The target is a PilZ domain-containing protein from Leptospira, possibly one domain of a longer chain. PilZ domains are best known as bacterial sensors of the messenger cyclic di-GMP.

Target sequence: MRERRQSERIYSEELCKFKVIIRSSTSVFNGFIMNISDIGVAVVSTIQSEDNIIVGEVISGQIQFPDSWDKLKFDGVIARKDYVSNDDCDSLILGIKFSNRITLPPNILKLALFVGGR

The binder is an antibody Fv, a heavy and a light variable domain, numbered here sequentially along each chain.

Starting binder: VH: QVQLVQSGAEVKKPGASVKVSCKASGYTRFIESIHWVRQAPGQGLEWMGYIILGLDELEYNQKFKDRVTMTRDTSTSTVYMELSSLRSEDTAVYYCARGAIRSKSLKYWGQGTLVTVSS VL: DVVMTQSPLSLPVTLGQPASISCRSSQSLLSKLGNNLLHWFQQRPGQSPRRLIYKNSMKVSGVPDRFSGSGSGTDFTLKISRVEAEDVGVYYCSQSLGSRATFGGGTKVEIK

The two are predicted to dock like this:
Amino acid sequence: MRERRQSERIYSEELCKFKVIIRSSTSVFNGFIMNISDIGVAVVSTIQSEDNIIVGEVISGQIQFPDSWDKLKFDGVIARKDYVSNDDCDSLILGIKFSNRITLPPNILKLALFVGGR
Amino acid sequence: QVQLVQSGAEVKKPGASVKVSCKASGYTRFIESIHWVRQAPGQGLEWMGYIILGLDELEYNQKFKDRVTMTRDTSTSTVYMELSSLRSEDTAVYYCARGAIRSKSLKYWGQGTLVTVSS
Amino acid sequence: DVVMTQSPLSLPVTLGQPASISCRSSQSLLSKLGNNLLHWFQQRPGQSPRRLIYKNSMKVSGVPDRFSGSGSGTDFTLKISRVEAEDVGVYYCSQSLGSRATFGGGTKVEIK
Repeated sequence: MRERRQSERIYSEELCKFKVIIRSSTSVFNGFIMNISDIGVAVVSTIQSEDNIIVGEVISGQIQFPDSWDKLKFDGVIARKDYVSNDDCDSLILGIKFSNRITLPPNILKLALFVGGR
Repeated sequence: QVQLVQSGAEVKKPGASVKVSCKASGYTRFIESIHWVRQAPGQGLEWMGYIILGLDELEYNQKFKDRVTMTRDTSTSTVYMELSSLRSEDTAVYYCARGAIRSKSLKYWGQGTLVTVSS
Repeated sequence: DVVMTQSPLSLPVTLGQPASISCRSSQSLLSKLGNNLLHWFQQRPGQSPRRLIYKNSMKVSGVPDRFSGSGSGTDFTLKISRVEAEDVGVYYCSQSLGSRATFGGGTKVEIK
């Protein structure tokens, strides 16, 4: 019961199907979900030369569902900004804390039922 | 290991359209960019655009945007490039290539599809 | 768009001798991580391009040690320390920093 009030992060390869658009006062960032809870989301994309988002910045955003016109709007703050490199690309990871707890949609919640399995 | 397998060569008349397929096989993350690059005989490489296999996102080179359409079928891991209003100058080998999401590093390449436009 | 300029356009070489190919970009290709987002491709006659080197200096698995990349920012060089017959083909540089992929014009390596 107490753990239900604390967010558990959902990790699934299927989360990459959910596009995230983040808007700040100066820029727009597009990426996909690495993990998500009802209080926050981690978003990844390739590094672009015009990425001006900073930690502590208040943002608005939306999660676009795969094969649907549906979207989940949110407000939040950039809590973390990390750079990661591999043999394909340099990537930017943004950790976002939602301003308010959100209701995760069923197509995301079902991914928690397949932890370790597909 | 990742392989990109393209549809076979095509001969078209001016004014027609061609649709080239590119099937990705082998395990990788499915949210990778599939790029289309063409090469006219004796010429260099020309980037045409990309589509993301796992997302409804694409970008066209401005040069082609009025004539090119890229689509995807995620159930078969296949992307398509359709070029309309063909001209003799569109005679080329059309390659698909794979990179990380929105990356243009082009790690893996298909075998190419020769499209010949002649009367 | 980032303009990529290669030289020479044609490079006849003697077997066993070194070859050097230049690539210049219209703007710096350094990422915020300090990586040069410059890649080298080889296209053998009748084949698809294949990536030889990524991020300027990192060899793709299976690429012979005789290939190396160097340079930084806007000026880059591909070197083949001892050219072999299988190295005949056209070499392209490309960049992945900008919003659109762009390629150099190519360098045709031939055995003379």

Where does the binder sit? On a patch of mixed character. The target offers a helix with E13, E14, C16 and K17, strands carrying K19, F32 and V44 to T46, and an acidic stretch around D87, D88 and D90, with I47 and Y83 nearby. The heavy chain covers the helix, the strands and part of the acidic stretch; the light chain covers the rest of that stretch, I47 and Y83. In the starting design, heavy K107 forms a salt bridge with the target's D87, and light K55 forms one with its D90.

How is binding judged? By computation alone: the structures are predicted, and each binding label comes from how the predicted interface scores. Nothing is measured, and whether any of these designs really binds is unknown.

## Heavy F30 and A100, light L37

Is predicted binding lower or higher after heavy F30->L + heavy A100->Y + light L37->M?

Higher, and the variant becomes the incumbent with all three mutations. Heavy F30 lies against the target's K17; L30 instead reaches E14 and C16, and its backbone hydrogen-bonds to E13. Heavy A100 touches D88, while Y100 covers both D88 and C89, probably because it is much larger. Light M37, like L37, makes only marginal contact. The three arrive together, so none can claim the gain.

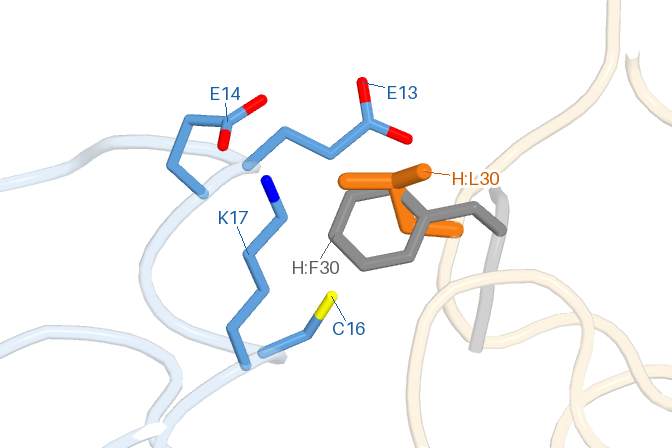
Heavy F30->L, with the old side chain in gray, the new one in orange and the target's E13, E14, C16 and K17 in blue. Each close-up shows one of several predicted models, with close polar atoms joined by dashes; the text follows the consensus of the predictions, so the two can differ.

## Heavy L53 and R102

Would heavy L53->A + heavy R102->Y be a step backward for this binder?

Yes, predicted binding worsens, and the incumbent stays. Heavy L53 has no steady contact to lose. Heavy R102 hydrogen-bonds to the target's N30 and S45 and rests on F32, despite sitting near the like-charged K19. Tyrosine lacks arginine's charge and may not replace those bonds, but the variant's placement is too uncertain to show it, and the two mutations are not separated.

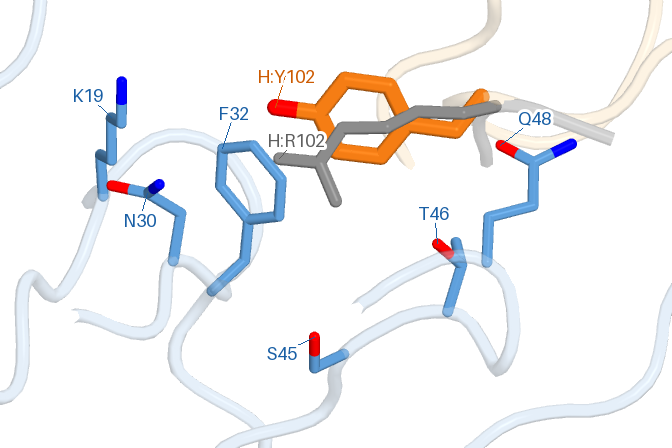
Heavy R102->Y beside the target's K19, N30, F32, S45, T46 and Q48.

## Light L33

Light L33->H: keep or toss, going by predicted binding?

Toss; it worsens. Light L33 nestles against the target's I47, Y83 and D90, and H33 holds on to Y83 alone. Histidine is more polar than leucine, which probably suits this partly greasy spot less well. Light S31 also loses its hydrogen bond to D90, and heavy I52 and I101 lose some of their contacts on the strands.

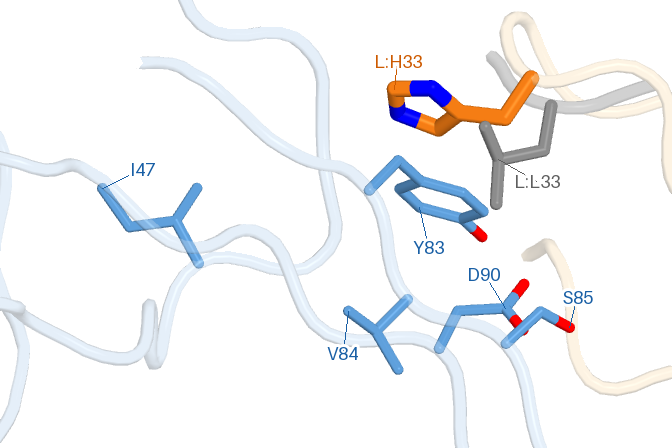
Light L33->H, with the target's I47, Y83, V84, S85 and D90.

## Heavy T28

Is predicted binding lost with heavy T28->S?

No, it is preserved, at about the same level; the incumbent is not replaced. Heavy T28 only grazes the target's E13, and S28 has no steady contact. Its neighbor Y27 picks up a hydrogen bond to E13, while heavy I52 gives up F32. With so little riding on this side chain, a small change between two hydroxyl-bearing residues plausibly matters little.

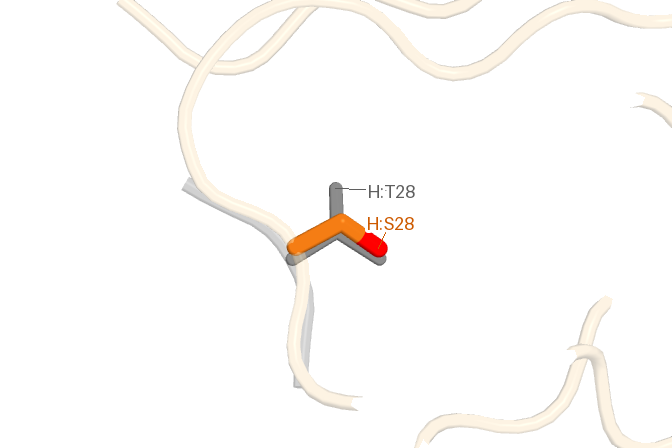
Heavy T28->S, where no target residue is close enough to be drawn.

## Heavy S103 and light L33

Does predicted binding come out lower or higher after heavy S103->I + light L33->N?

Much lower, so the incumbent stays. Heavy S103 hydrogen-bonds through its side chain to the backbone of the target's D88, which isoleucine, having no polar group there, cannot do. Light L33 again gives up its greasy bulk, this time for asparagine. Neither new residue has a trustworthy position, and the pair cannot be split into separate effects.

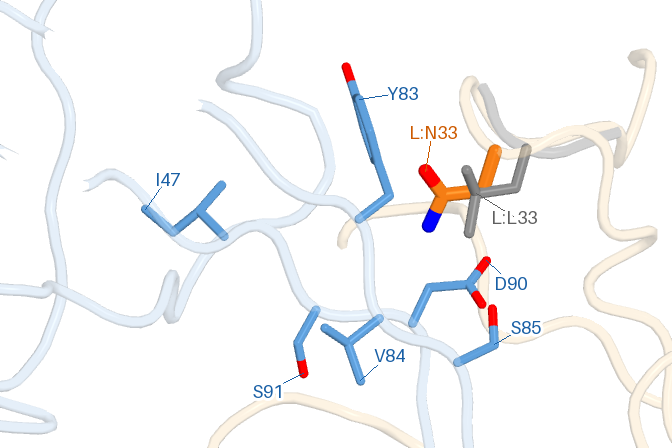
Light L33->N, with the target's I47, Y83, V84, S85, D90 and S91.

## Heavy L30, I52 and G99

Is heavy L30->V + heavy I52->A + heavy G99->V a step backward?

Yes, predicted binding declines and the incumbent holds. Heavy L30 covers the target's E14 and C16, and heavy I52 rests on F32. Valine and alanine are smaller than the residues they replace and may fill those places less well. Heavy G99 merely brushes D88. The new contacts cannot be read reliably, and the blame cannot be divided among the three.

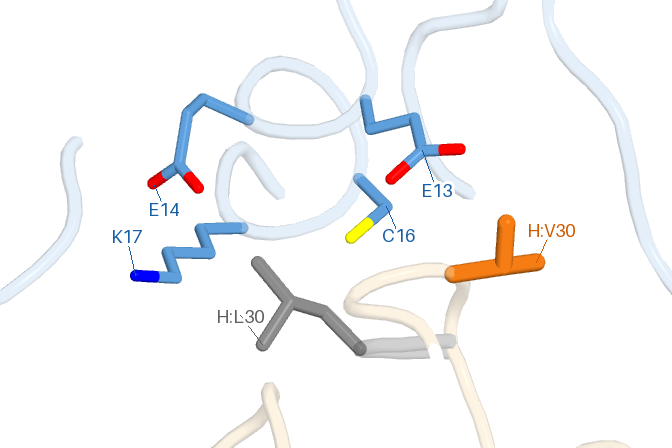
Heavy L30->V, near the target's E13, E14, C16 and K17.

## Heavy Y100

Heavy Y100->W: keep or toss?

Either; predicted binding is essentially unaffected, and the incumbent keeps Y100. Both side chains lie against the target's D88 and C89. W100 adds a backbone hydrogen bond to D88, and light M37 settles on C89, but heavy I52 loses F32 and heavy I101 loses V44. One large aromatic ring seems to serve about as well as the other.

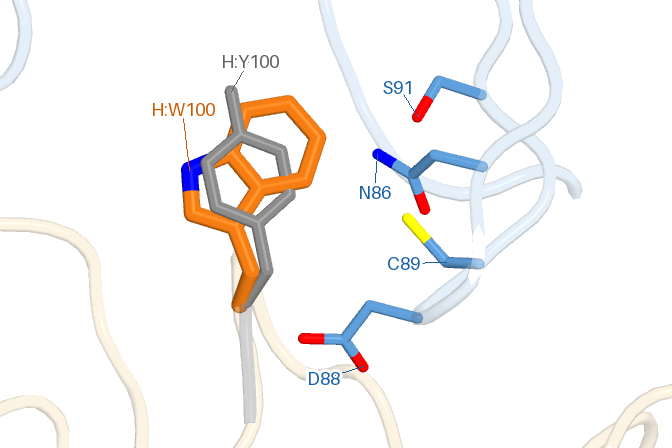
Heavy Y100->W, with the target's N86, D88, C89 and S91.

## Heavy R29, I101 and S103

Is predicted binding lost with heavy R29->F + heavy I101->L + heavy S103->N?

Yes, it falls sharply, and the incumbent stays. Heavy R29 lies along the target's E13, I101 fits against F32, V44 and T46, and S103 hydrogen-bonds to the backbone of D88. No replacement is placed with confidence, so the contacts don't say which of the three does the damage.

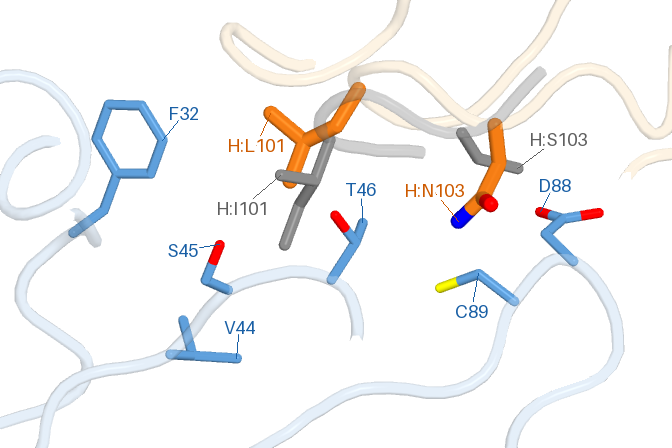
Heavy I101->L and S103->N, with the target's F32, V44, S45, T46, D88 and C89.

## Heavy S103 alone

Is predicted binding lower or higher after heavy S103->N?

Far lower, from this single mutation; the incumbent is unchanged. Serine's hydrogen bond to the backbone of the target's D88 is no longer reliably seen. Asparagine is polar too, so polarity alone evidently isn't enough; its larger size may be the trouble, which would also fit the poor showing of I103. This mutation could account for much of the previous variant's fall.

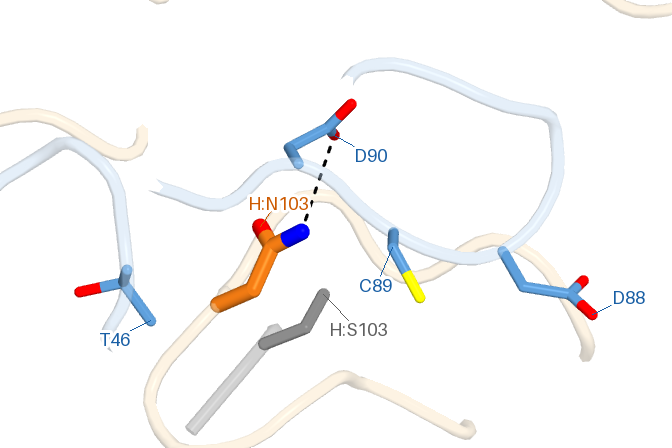
Heavy S103->N, beside the target's T46, D88, C89 and D90.

## Heavy G54 and S105

Would heavy G54->A + heavy S105->L set this binder back?

Yes, predicted binding worsens, and the incumbent remains. Heavy S105 hydrogen-bonds to the backbone of the target's D88. L105 rests on D88 and C89 but, being nonpolar, cannot make that bond. Heavy K107 gains a salt bridge with D88, evidently without making up the difference. Heavy G54 has only a glancing contact with K17, though its share in the result is not isolated.

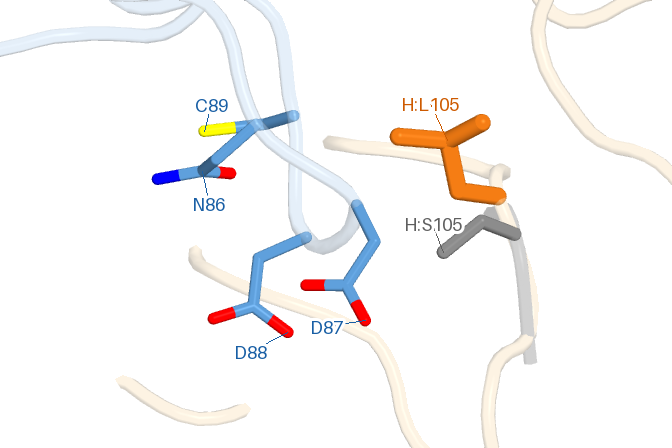
Heavy S105->L, with the target's N86, D87, D88 and C89.

## Heavy T28 and L55

Heavy T28->S + heavy L55->T: keep or toss?

Keep; predicted binding improves, and the incumbent now carries S28 and T55. Heavy L55 touches the target's K17 and F32, and T55 keeps only K17. The smaller, more polar threonine may suit a place beside a charged lysine. Since T28->S alone made about no difference, L55->T is the likelier source of the gain, though it is not tested by itself.

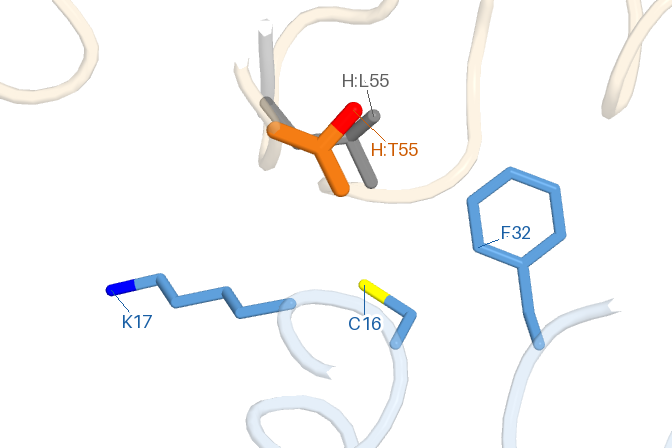
Heavy L55->T, with the target's C16, K17 and F32.

## Heavy R29 and K107, light Y54

Is predicted binding lost with heavy R29->E + heavy K107->H + light Y54->R?

Yes, by a wide margin, and the incumbent stays. Heavy K107 forms a salt bridge with the target's D87, against which light Y54 also rests. Histidine is less reliably charged than lysine, so that bridge may weaken. Heavy R29 skims E13, where glutamate would bring a like charge. With all three positions uncertain, no single culprit emerges.

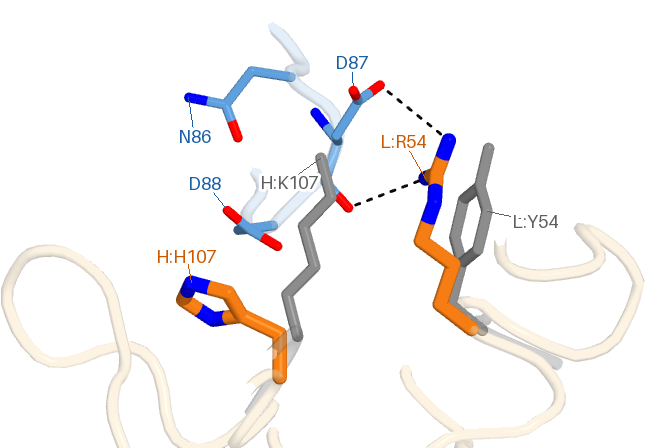
Light Y54->R and heavy K107->H, around the target's N86, D87 and D88.

## Heavy S105 and K107

Does heavy S105->K + heavy K107->N leave predicted binding lower or higher?

Far lower; the incumbent is retained. Heavy S105 hydrogen-bonds to the backbone of the target's D88, and K107 pairs with D87. Asparagine has no charge, so it cannot keep that salt bridge, a plausible part of the loss. The new contacts are unclear, and the effect of S105->K is not separated.

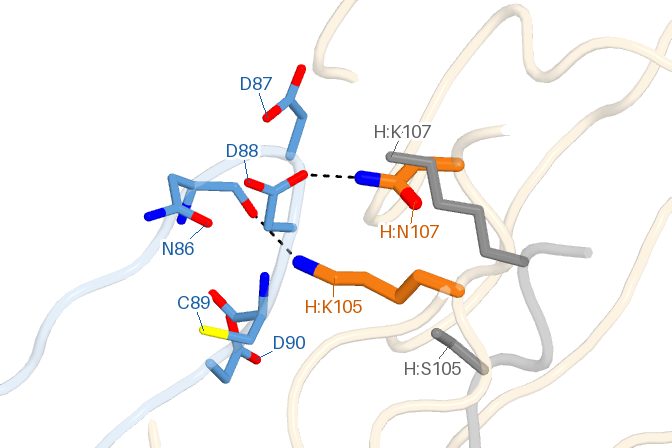
Heavy S105->K and K107->N, with the target's N86, D87, D88, C89 and D90.

## Heavy R29 and light K55

Is heavy R29->T + light K55->R a step backward?

Yes, a large one in the predictions, so the incumbent stays. Light K55 bonds with the target's S85, N86 and C89 and forms a salt bridge with D90. R55 keeps the bridge and the N86 bond but loses S85 and C89, which suggests that positive charge alone is not enough. Heavy T29 does settle on E13, yet L30 loses E14. The two mutations remain entangled.

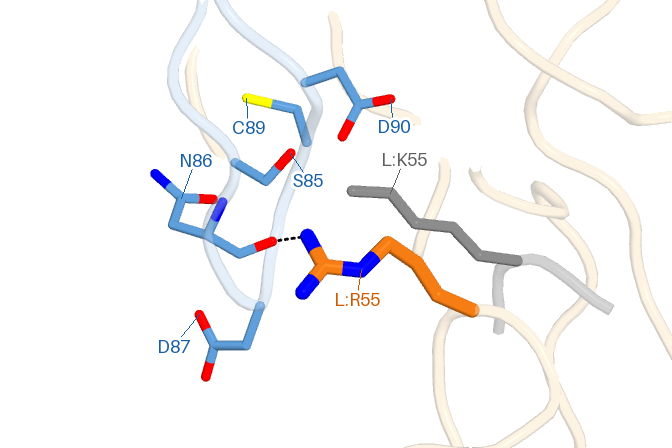
Light K55->R, with the target's S85, N86, C89, D87 and D90.

## Heavy S28, light L33 and Y54

Heavy S28->I + light L33->G + light Y54->F: keep or toss?

Toss; predicted binding worsens and the incumbent is kept. Light G33 has no side chain to fill the space by the target's I47, Y83 and D90, a likely weakness. Light F54 still rests on D87, and light K32 gains Y83. Heavy I28 finds no steady partner, while L30 lets go of E14 and C16. The three effects are not isolated.

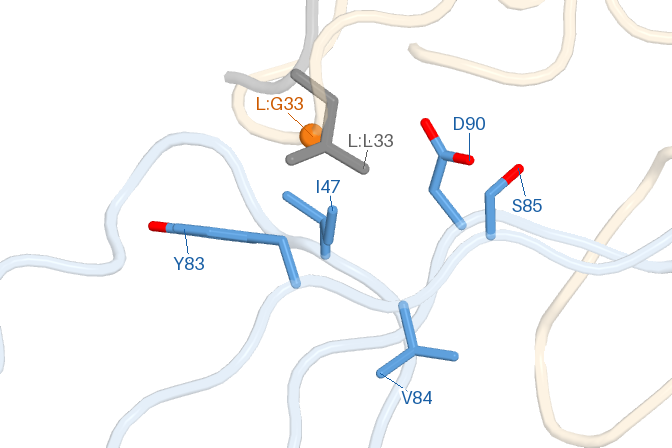
Light L33->G, near the target's I47, Y83, V84, S85 and D90.

## Heavy L30 and light Y54

Is predicted binding lost with heavy L30->I + light Y54->W?

Yes, it declines, and the incumbent stands. Heavy L30 touches the target's E14 and C16 and bonds to E13 through its backbone; I30 has no steady contact. Light W54 keeps D87 and adds N86. The losses at heavy 30 look like the likelier cause, as isoleucine's different shape may not fit there, but the pair is not separated.

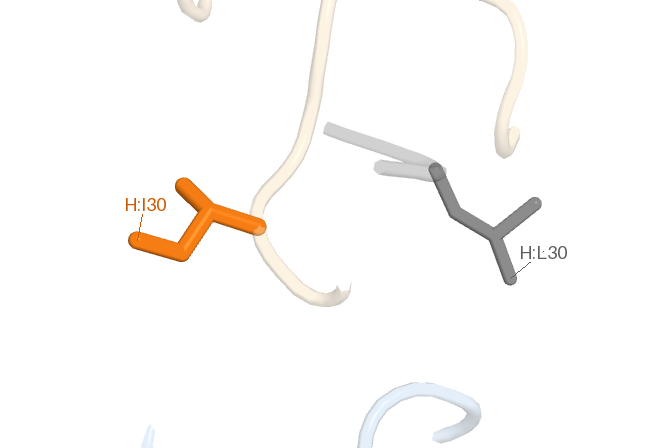
Heavy L30->I, with the old binder laid onto the new pose and no target residue close enough to be drawn.

## Heavy R29 alone

Is predicted binding lower or higher after heavy R29->F?

Higher, and F29 joins the incumbent. The contacts don't plainly explain it. Heavy R29 only skims the target's E13, and F29 touches nothing steadily. Around it, S28 gains a hydrogen bond to E13 and T55 reaches K19, but L30 loses C16 and E57 loses its salt bridge with K19. The earlier fall of a variant containing F29 therefore need not be F29's fault.

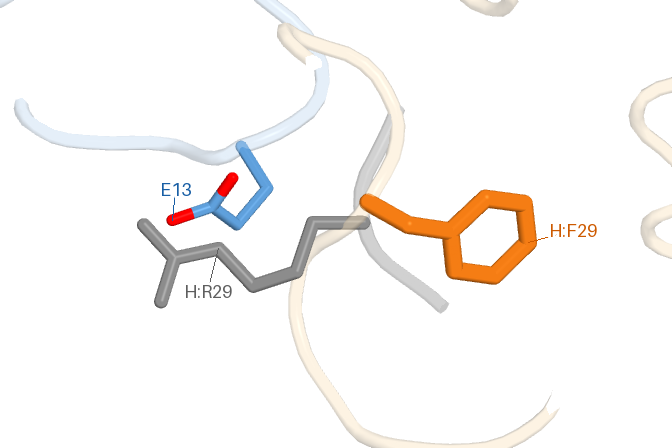
Heavy R29->F, with the target's E13.

## The best design

Which design comes out best? The last incumbent, with heavy T28->S, R29->F, F30->L, L55->T and A100->Y, plus light L37->M. Its predicted binding is far better than the starting design's, and its predicted interface is moderately confident.

Final binder: VH: QVQLVQSGAEVKKPGASVKVSCKASGYSFLIESIHWVRQAPGQGLEWMGYIILGTDELEYNQKFKDRVTMTRDTSTSTVYMELSSLRSEDTAVYYCARGYIRSKSLKYWGQGTLVTVSS VL: DVVMTQSPLSLPVTLGQPASISCRSSQSLLSKLGNNMLHWFQQRPGQSPRRLIYKNSMKVSGVPDRFSGSGSGTDFTLKISRVEAEDVGVYYCSQSLGSRATFGGGTKVEIK

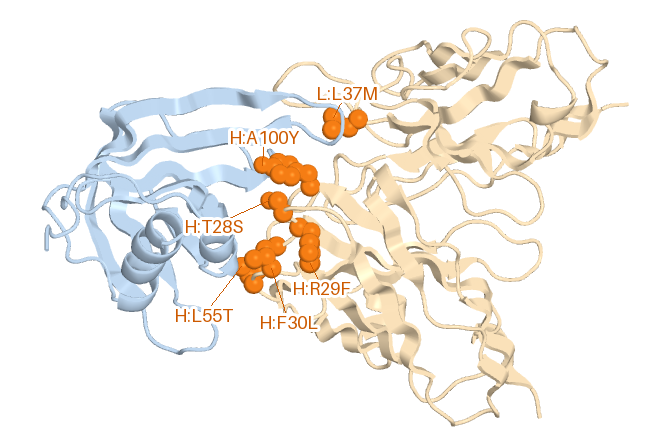
The whole final complex, with the target in pale blue, the binder in pale orange and the side chains that differ from the start as orange spheres.

## What this target wants

What do the predictions favor at the acidic stretch? Above all, serine at heavy 103, hydrogen-bonded to the target's D88: asparagine alone is far worse, and isoleucine fares badly in company. Serine at heavy 105 and lysine at heavy 107 also look worth keeping, the latter for its salt bridge with D87, though their replacements were only tried in combinations. The same doubt covers light K55, where even arginine belongs to a far worse variant. At heavy 100, a large aromatic residue suits D88 and C89, with tyrosine and tryptophan about equal.

What about the greasier places? Leucine at light 33 is favored against I47 and Y83. Histidine alone is worse, and asparagine and glycine both appear in losing variants. Heavy I101, set among F32, V44 and T46, is best left alone, though leucine there was never tested by itself.

And by the helix? Leucine at heavy 30 arrives in an improving trio, while valine and isoleucine appear only in losing combinations. Threonine at heavy 55 looks good near K17, and phenylalanine at heavy 29 helps for reasons the contacts leave open. Heavy 28 tolerates threonine or serine.

What is best avoided? Larger side chains at heavy 103, loss of the greasy side chain at light 33, and, more tentatively, giving up the lysines that face the target's aspartates.